# Side-chain replacements in a nanobody against the Karamvirus small outer capsid protein

The site on the Karamvirus small outer capsid protein posed a problem of mixed chemistry. Its largely helical surface set aliphatic and aromatic side chains among charged and polar ones, so a binder had to cover hydrophobic groups without leaving their polar neighbours buried and unpaired.

Target sequence: MKFDYYAWQKAGRPASPAEHSTAYADRAHWKFNTPEDYVAIKSSFGKWVIAAKGQYTFEVPKEFFKLEITQQEFMERSEELVNLHKSFSDIAISGNAEEMNSAIETIRTKNFELQVASIIE

Starting nanobody (VHH): QLQLVESGGGLVQAGGSLRLSCTASGSILIMGWFRQGPGKEREFVAGIFWFIGYTYYADSVKGRFTISRDNAKNTLYLQMNSLKSEDTAVYYCAAVSDDRDDSQYLHWGKGTRVTVSS

Co-folded model of the target and the binder:
């Protein structure tokens, strides 16, 4: 996953709080001035966020993420997402809230990755 | 927060057709149809992955039922053809919100009754 630092900086550094570190994360995105200070990471909850200095996490609009993958990988990821969707009926019927939440967050993250995908040859 | 409003249920003769609709009040990640027949457990019927438009079906309805969406109306459809008496059930619309702040991920409609007479 790549972060488009220069587009983000040009757009005025739009950011919002991430889980577990809201107030400090807002300040971190204003202090650091190089693209190497910022990296896209997957949080402990599986969500794509930006880490400043590998430490201070915050969310940015999805247009500043780019997932470069092959066409074959895009197709494989799409099939995986379909299979998760097919298991939806068992999860929806079981009523187990923790299992439901985990499955939905997985589906949301994989859907996000496809939304920001850029096909490379 | 996501609200689902179903319509289109009714009485139909075997071999006939019905179209169910479900309108959602917010952003959707996944939508689908479930049904519960008399004395039976709720079962999956058909689903759609909203963003990519991928559709999938329970084996018992493949070739007879078609799920579709109207993205502009935020509405899910189930076209039911070649109806059989075993298709008699309450049909429920279900959805997962694409809103990351929604703590109630799975939402259910109230159901619409379909009765297939011989």
């Amino acid at each position: 996953m790549k972060f488009d630092y220069y587009a983000w900086q040009k757009a005025g550094r739009p950011a919002s709080p991430a889980e577990h570190s809201t107030a400090y994360a807002d300040r971190a995105h204003w202090k650091f001035n190089t693209p190497e200070d910022y990296v896209a990471i997957k949080s402990s909850f599986g969500k794509w966020v930006i880490a400043a200095k590998g430490q201070y996490t915050f969310e940015v609009p999805k247009e500043f993420f780019k997932l470069e993958i092959t066409q074959q990988e895009f197709m494989e990821r799409s099939e995986e997402l379909v299979n998760l969707h097919k298991s939806f009926s068992d999860i929806a019927i079981s009523g187990n809230a923790e299992e439901m939440n985990s499955a939905i967050e997985t589906i949301r993250t994989k859907n996000f990755e496809l939304q920001v995908a850029s096909i490379i040859e | 927060q996501l609200q689902l409003v179903e319509s289109g249920g009714g009485l139909v003769q075997a071999g006939g057709s019905l179209r169910l609709s479900c309108t959602a009040s917010g952003s959707i990640l996944i939508m689908g149809w479930f049904r519960q027949g008399p004395g039976k457990e709720r079962e999956f019927v058909a689903g759609i992955f909203w963003f990519i438009g991928y559709t999938y079906y329970a084996d018992s309805v493949k070739g007879r039922f078609t799920i579709s969406r109207d993205n502009a109306k935020n509405t899910l459809y189930l076209q039911m053809n070649s109806l059989k008496s075993e298709d008699t059930a309450v049909y429920y619309c279900a959805a997962v919100s694409d809103d990351r702040d929604d703590s109630q991920y799975l939402h259910w409609g109230k159901g619409t009754r379909v009765t297939v007479s011989s």

All structures and binding outcomes here were computed, and none came from an assay. Numbering is sequential along each chain and follows no antibody scheme. Every replacement was made in the binder, and each mutant was built on and compared with the best design so far.

(1) L29R+Y105W replaced a leucine lying against target I107, R108 and N111 and a tyrosine that hydrogen-bonded to target N101 and touched I104. The mutant was predicted to be less able to bind. No reliable pose emerged, but arginine near target R108 could have caused repulsion.

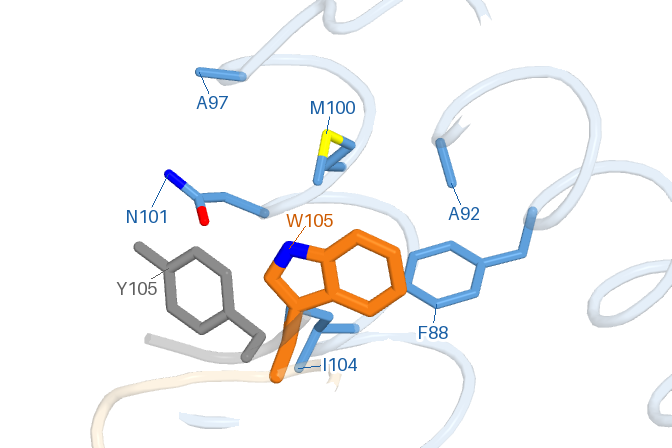
Y105W near target M100, N101 and I104, with the old side chain gray, the new one orange and target residues blue. The close-ups each come from a single predicted structure, whose polar contacts are dashed; only those that persist from model to model count as bonds in the text.

(2) L29S+Y56H altered the same leucine and a tyrosine that hydrogen-bonded to target H85 and touched K86. In silico, this looked like a downgrade. The binder's placement was uncertain, though both smaller side chains would offer less surface for packing.

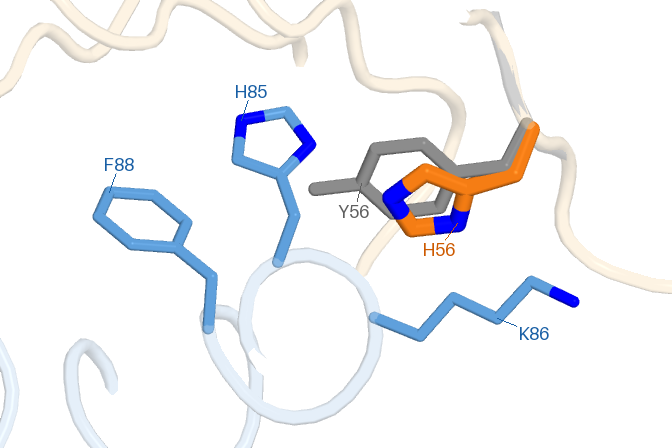
Y56H, laid onto the earlier design's pose, near target H85, K86 and F88.

(3) L29R+Y54F again put arginine at the position facing target R108 and removed the hydroxyl from a tyrosine touching target V82. Modelling suggested that the binder lost affinity. New contacts could not be assigned. L29R, shared with mutant 1, was a suspect but was never tested alone.

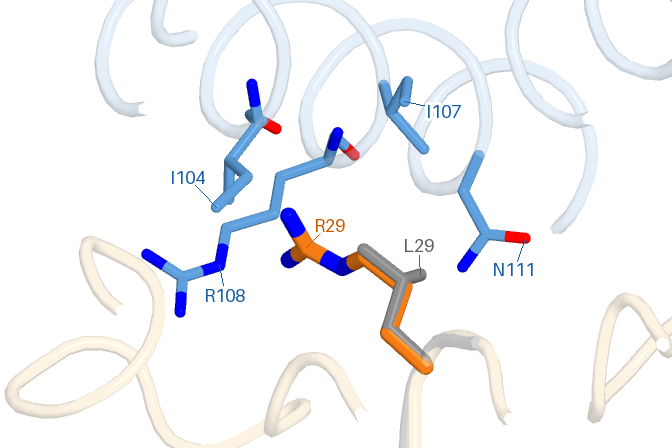
L29R, laid onto the earlier design's pose, near target I107, R108 and N111.

(4) L29F+I30A enlarged the leucine beside target I107 and shortened an isoleucine resting on target H85. The change seemed to hurt predicted binding. Without a dependable pose, crowding at binder position 29 could not be distinguished from a gap at 30.

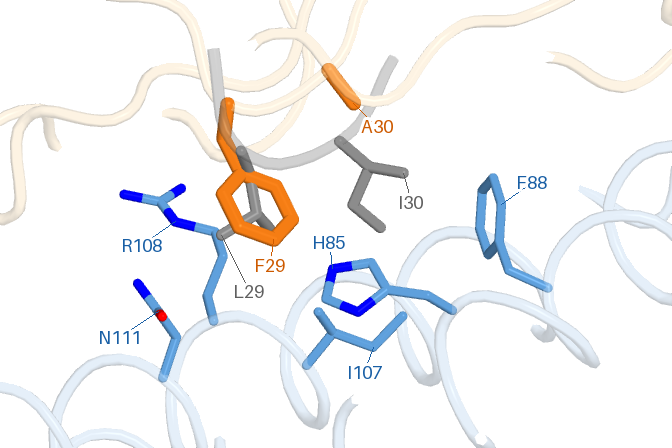
L29F+I30A with target H85, F88, I107, R108 and N111.

(5) I30V+L106K trimmed that isoleucine and replaced a leucine contacting target F88, A92 and M100. The mutant was expected to bind less well. Its geometry was unresolved, but burying a lysine among those nonpolar residues would probably be costly.

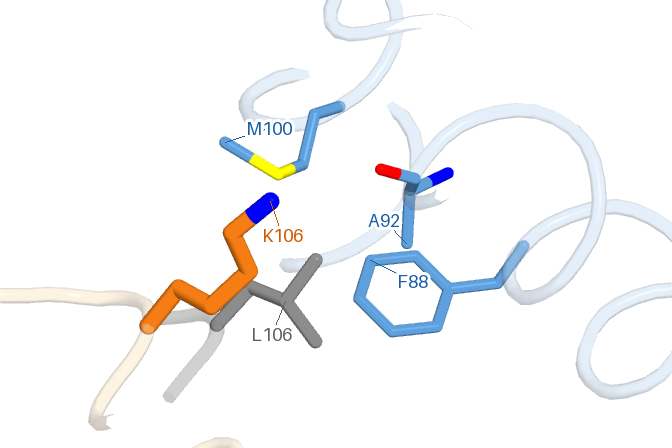
L106K with target F88, A92 and M100.

(6) S97K replaced a serine that made a backbone hydrogen bond to target R108. The computation indicated an upgrade, and the replacement was carried forward. Lysine kept that bond, while binder D98 and Y105 gained hydrogen bonds to target R108 and E105, respectively. Binder R100 reached target E19, and binder F34 lost target S89. Since lysine added no contact itself, the benefit may have come from an adjustment of its loop.

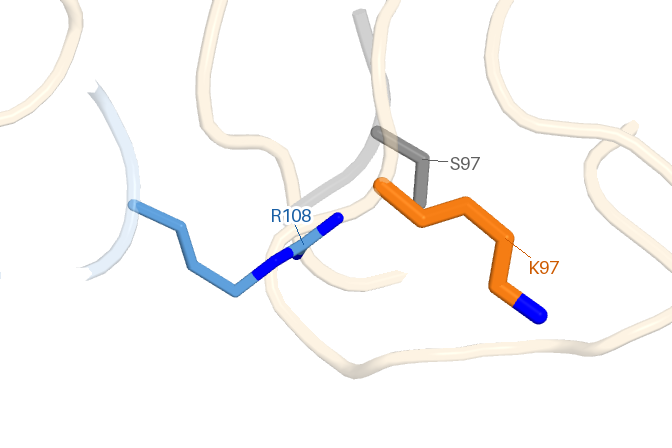
S97K with target R108.

(7) I30Y+K97S replaced the isoleucine, now touching target H85, F88 and I107, and restored serine at the backbone link to target R108. Modelled affinity fell, and no trustworthy pose resulted. Tyrosine may have been too large, although undoing S97K could also explain the loss.

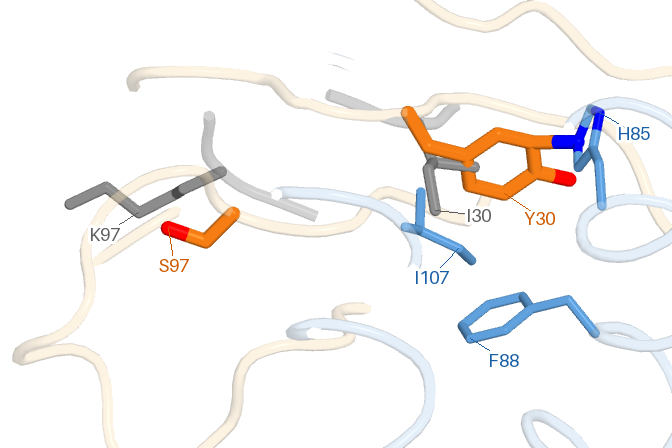
I30Y+K97S with target H85, F88 and I107.

(8) I30T+Y54M changed the same isoleucine and the tyrosine against target V82. The pair appeared to harm predicted binding. The interface could not be modelled confidently, but polar threonine plausibly suited target F88 and I107 less well.

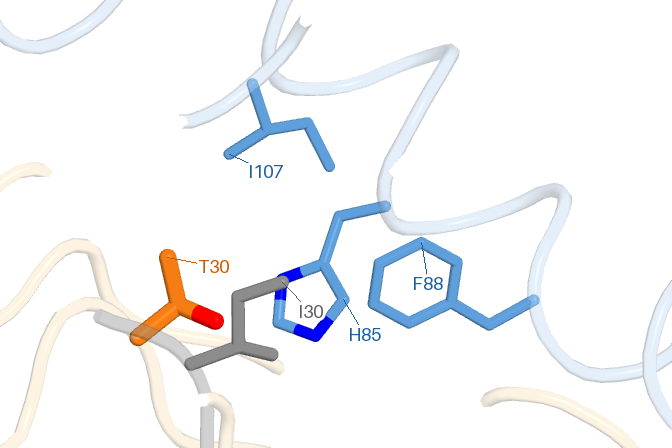
I30T with target H85, F88 and I107.

(9) I30F+F49Y put a ring in place of that isoleucine and added a hydroxyl to a phenylalanine touching target L81, H85, I107 and N111. The binder was predicted to be less able to engage the target. No clear pose was found, perhaps because both residues grew beside target H85.

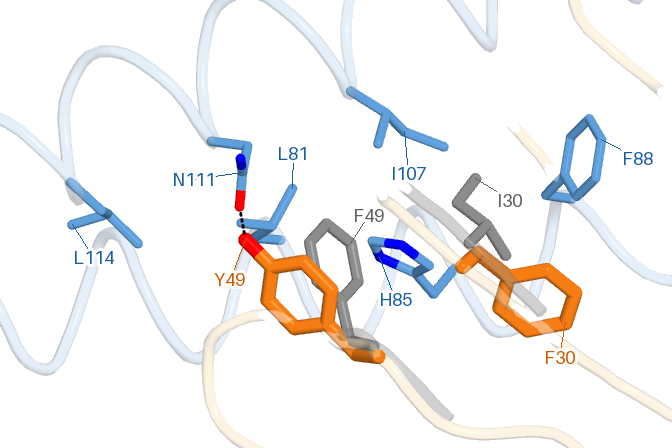
I30F+F49Y with target L81, H85, F88, I107 and N111.

(10) I30F+R100Y paired the same isoleucine replacement with removal of an arginine that formed salt bridges to target E19 and E105 but lay near the positive K47 and R108. In silico, this was a step down. With no credible pose, either added bulk or lost salt bridges could have been responsible.

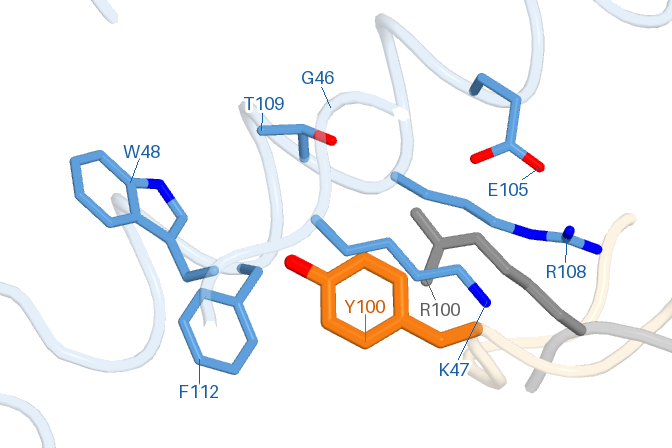
R100Y with target K47, E105, R108 and T109.

(11) I30Q+F49Q placed glutamine at two positions that together covered target L81, H85, F88, I107 and N111. Modelling pointed to lower affinity and gave no firm placement. The amides were probably poor substitutes for hydrocarbon against this largely nonpolar patch.

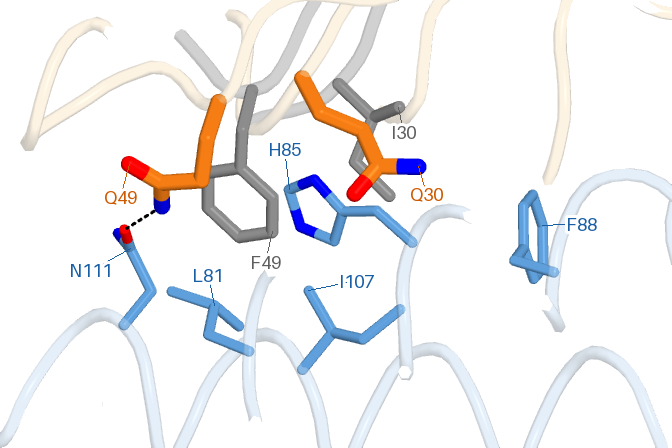
I30Q+F49Q with target L81, H85, F88, I107 and N111.

(12) F49L+K97S replaced the phenylalanine against target L81, H85, I107 and N111 and the lysine with a backbone bond to target R108. The change seemed to help predicted binding, and both replacements were kept. Binder L49 touched target L81, V82 and H85, serine retained the backbone bond, and binder Y54 gained target K86. This mutant differed from the start only by F49L, which isolated leucine as beneficial, possibly because it fitted around target H85 more easily than a ring.

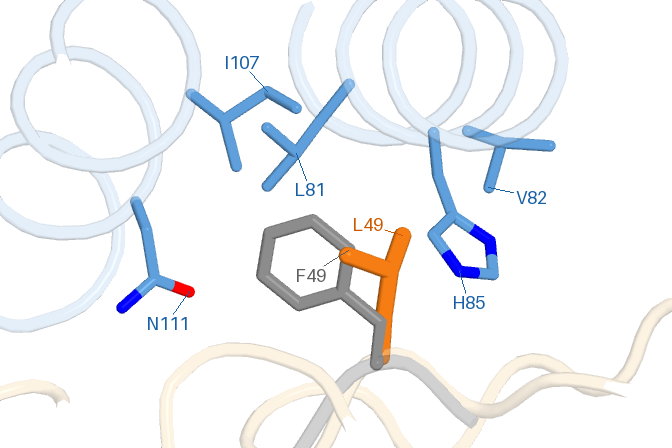
F49L with target L81, V82, H85, I107 and N111.

(13) R100Y+Y105F replaced the arginine, then bonded to target E105 and T109 near K47 and R108, and the tyrosine that touched target N101 and I104 and hydrogen-bonded to E105. The mutant was predicted to bind about as well and was not adopted. Binder Y100 lay against target F45 and K47, and binder F105 against target A97, M100, N101 and I104. New packing and reduced repulsion may have offset the lost polar bonds.

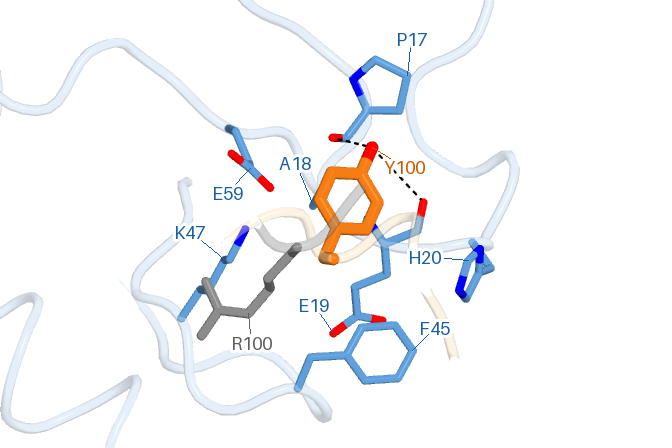
R100Y with target E19, F45 and K47.

(14) I30L+F51W altered the isoleucine on target H85 and F88 and a phenylalanine on target L114 and Q115. Computationally, this looked like a downgrade. Binder L30 exchanged target F88 for I107, and binder W51 kept only target Q115. The pose shifted, separating binder F34 from target I93, which suggested that shape mattered as well as hydrophobicity.

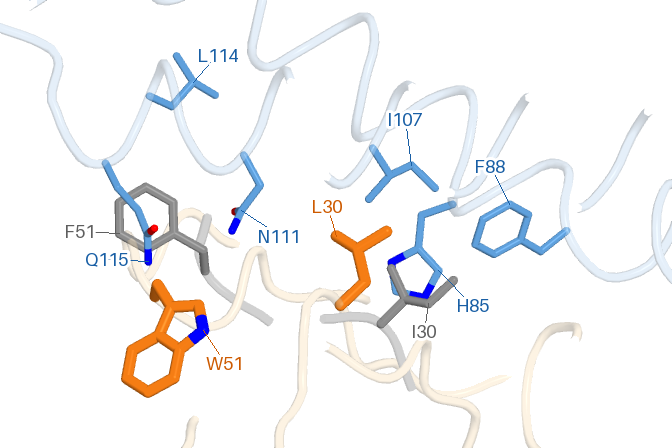
I30L+F51W with target H85, F88, I107, L114 and Q115.

(15) L49F+D98L replaced the leucine on target L81, V82 and H85 and an aspartate with a backbone hydrogen bond to target R108. Modelling suggested a large loss of affinity, with no reliable pose. Reversing F49L probably contributed, and D98L may also have disturbed the loop beside target R108.

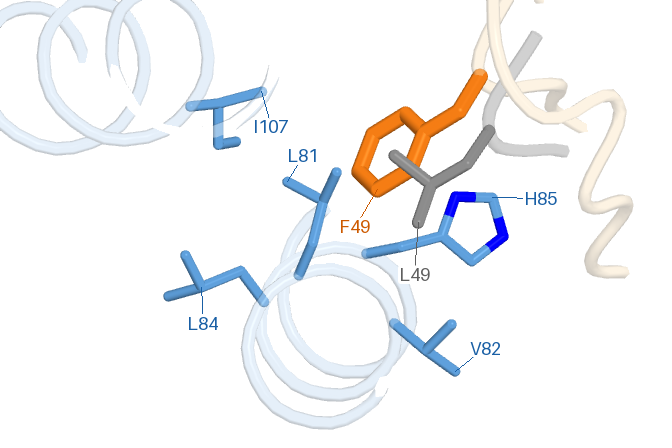
L49F with target L81, V82, H85 and I107.

(16) L29Y+V96L enlarged the leucine on target I107, R108 and N111 and a valine on target F88 and I104. The change seemed to weaken predicted binding. Binder Y29 lost target R108, and binder L96 traded target F88 for I107. The extra bulk may have caused the accompanying shift in pose, which took binder I30 off target H85 and F88.

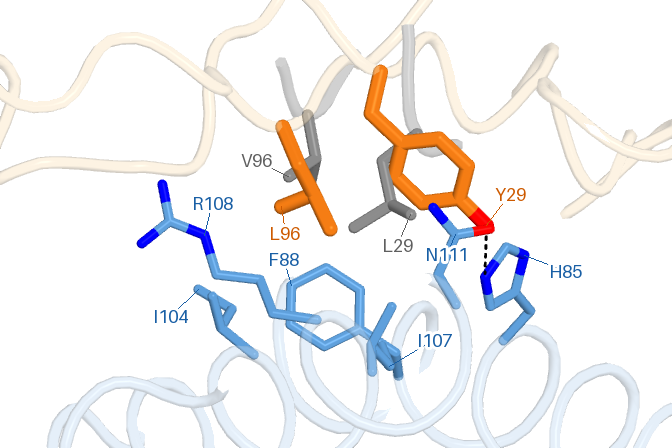
L29Y+V96L with target F88, I104, I107, R108 and N111.

(17) S97D+Y105F replaced the serine with a backbone bond to target R108 and the tyrosine contacting target N101, I104 and E105. The mutant was predicted to be better able to bind and became the best design so far. The backbone bond persisted, while binder F105 had no stable contact. Binder D98 gained a salt bridge to target R108, and binder I30 regained target I107. Negative charge near that arginine may have helped, but neither replacement was tested alone.

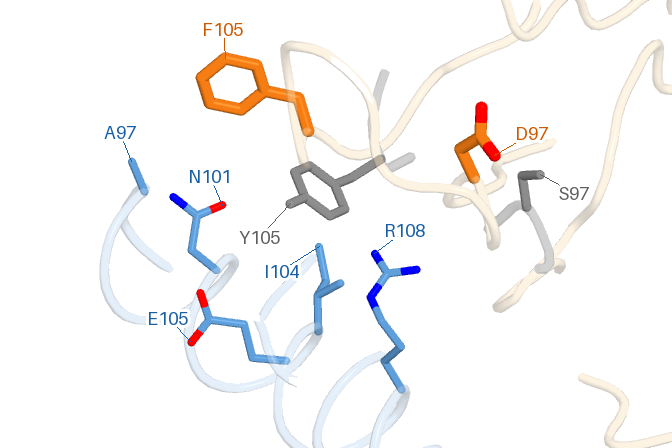
S97D+Y105F with target N101, I104, E105 and R108.

(18) Y56L+D97E replaced a tyrosine that touched target H85 and K86 and hydrogen-bonded to the H85 backbone, and lengthened the aspartate linked to target R108. In silico, this looked like an upgrade, and both were retained. Leucine kept the packing without the hydrogen bond, and glutamate kept the backbone bond. The tyrosine's bond thus appeared dispensable, but the contacts did not explain the gain.

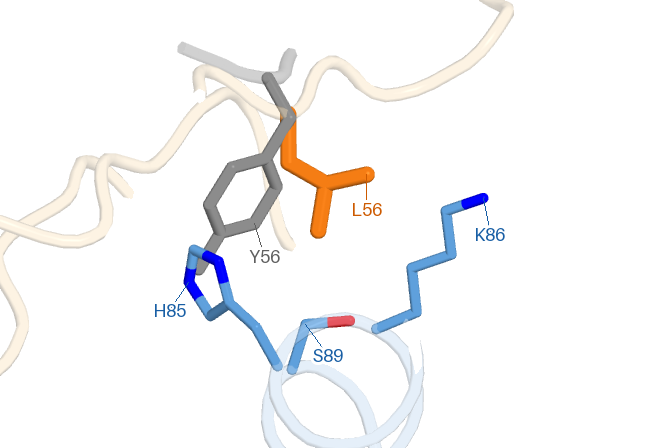
Y56L with target H85, K86 and S89.

(19) F105W enlarged a phenylalanine that only grazed target I104. Modelling suggested that the binder lost affinity. Tryptophan merely brushed target M100, N101 and I104, so it apparently added bulk without useful packing.

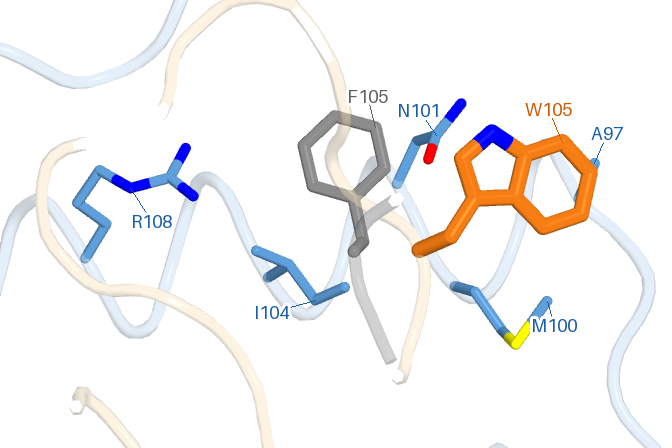
F105W with target M100, N101 and I104.

Mutant 18 was the best design overall and carried F49L+Y56L+S97E+Y105F relative to the start. Its predicted binding was far better than that of the starting nanobody, and its interface was modelled with moderate confidence.

Final sequence: QLQLVESGGGLVQAGGSLRLSCTASGSILIMGWFRQGPGKEREFVAGILWFIGYTLYADSVKGRFTISRDNAKNTLYLQMNSLKSEDTAVYYCAAVEDDRDDSQFLHWGKGTRVTVSS

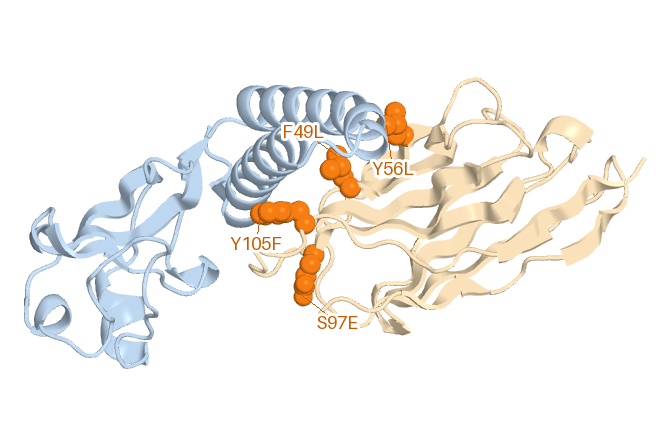
The final complex, with the target pale blue, the binder pale orange and side chains that differ from the start as orange spheres.

The predictions favored a mostly aliphatic core of binder L29, I30, L49, L56, V96 and L106, covering the target helices from L81 to A92 and from I104 to N111. Binder F34, F44, F51 and Y54 added aromatic contacts around it. Leucine was preferred to phenylalanine at binder position 49, and phenylalanine to tryptophan at the peripheral position 105. Binder positions 97 and 98 held target R108 through backbone hydrogen bonds. Both were acidic in the best design, although lysine at 97 had also helped, so no simple charge rule followed.

The predictions argued against putting polar or charged side chains into the core, or enlarging its residues. Every mutant that altered binder L29, I30, V96 or L106 fared worse, although each carried a second replacement. On that evidence, the favored binder kept compact, branched hydrophobic side chains around target H85, F88 and I107 and preserved its backbone bonds to target R108.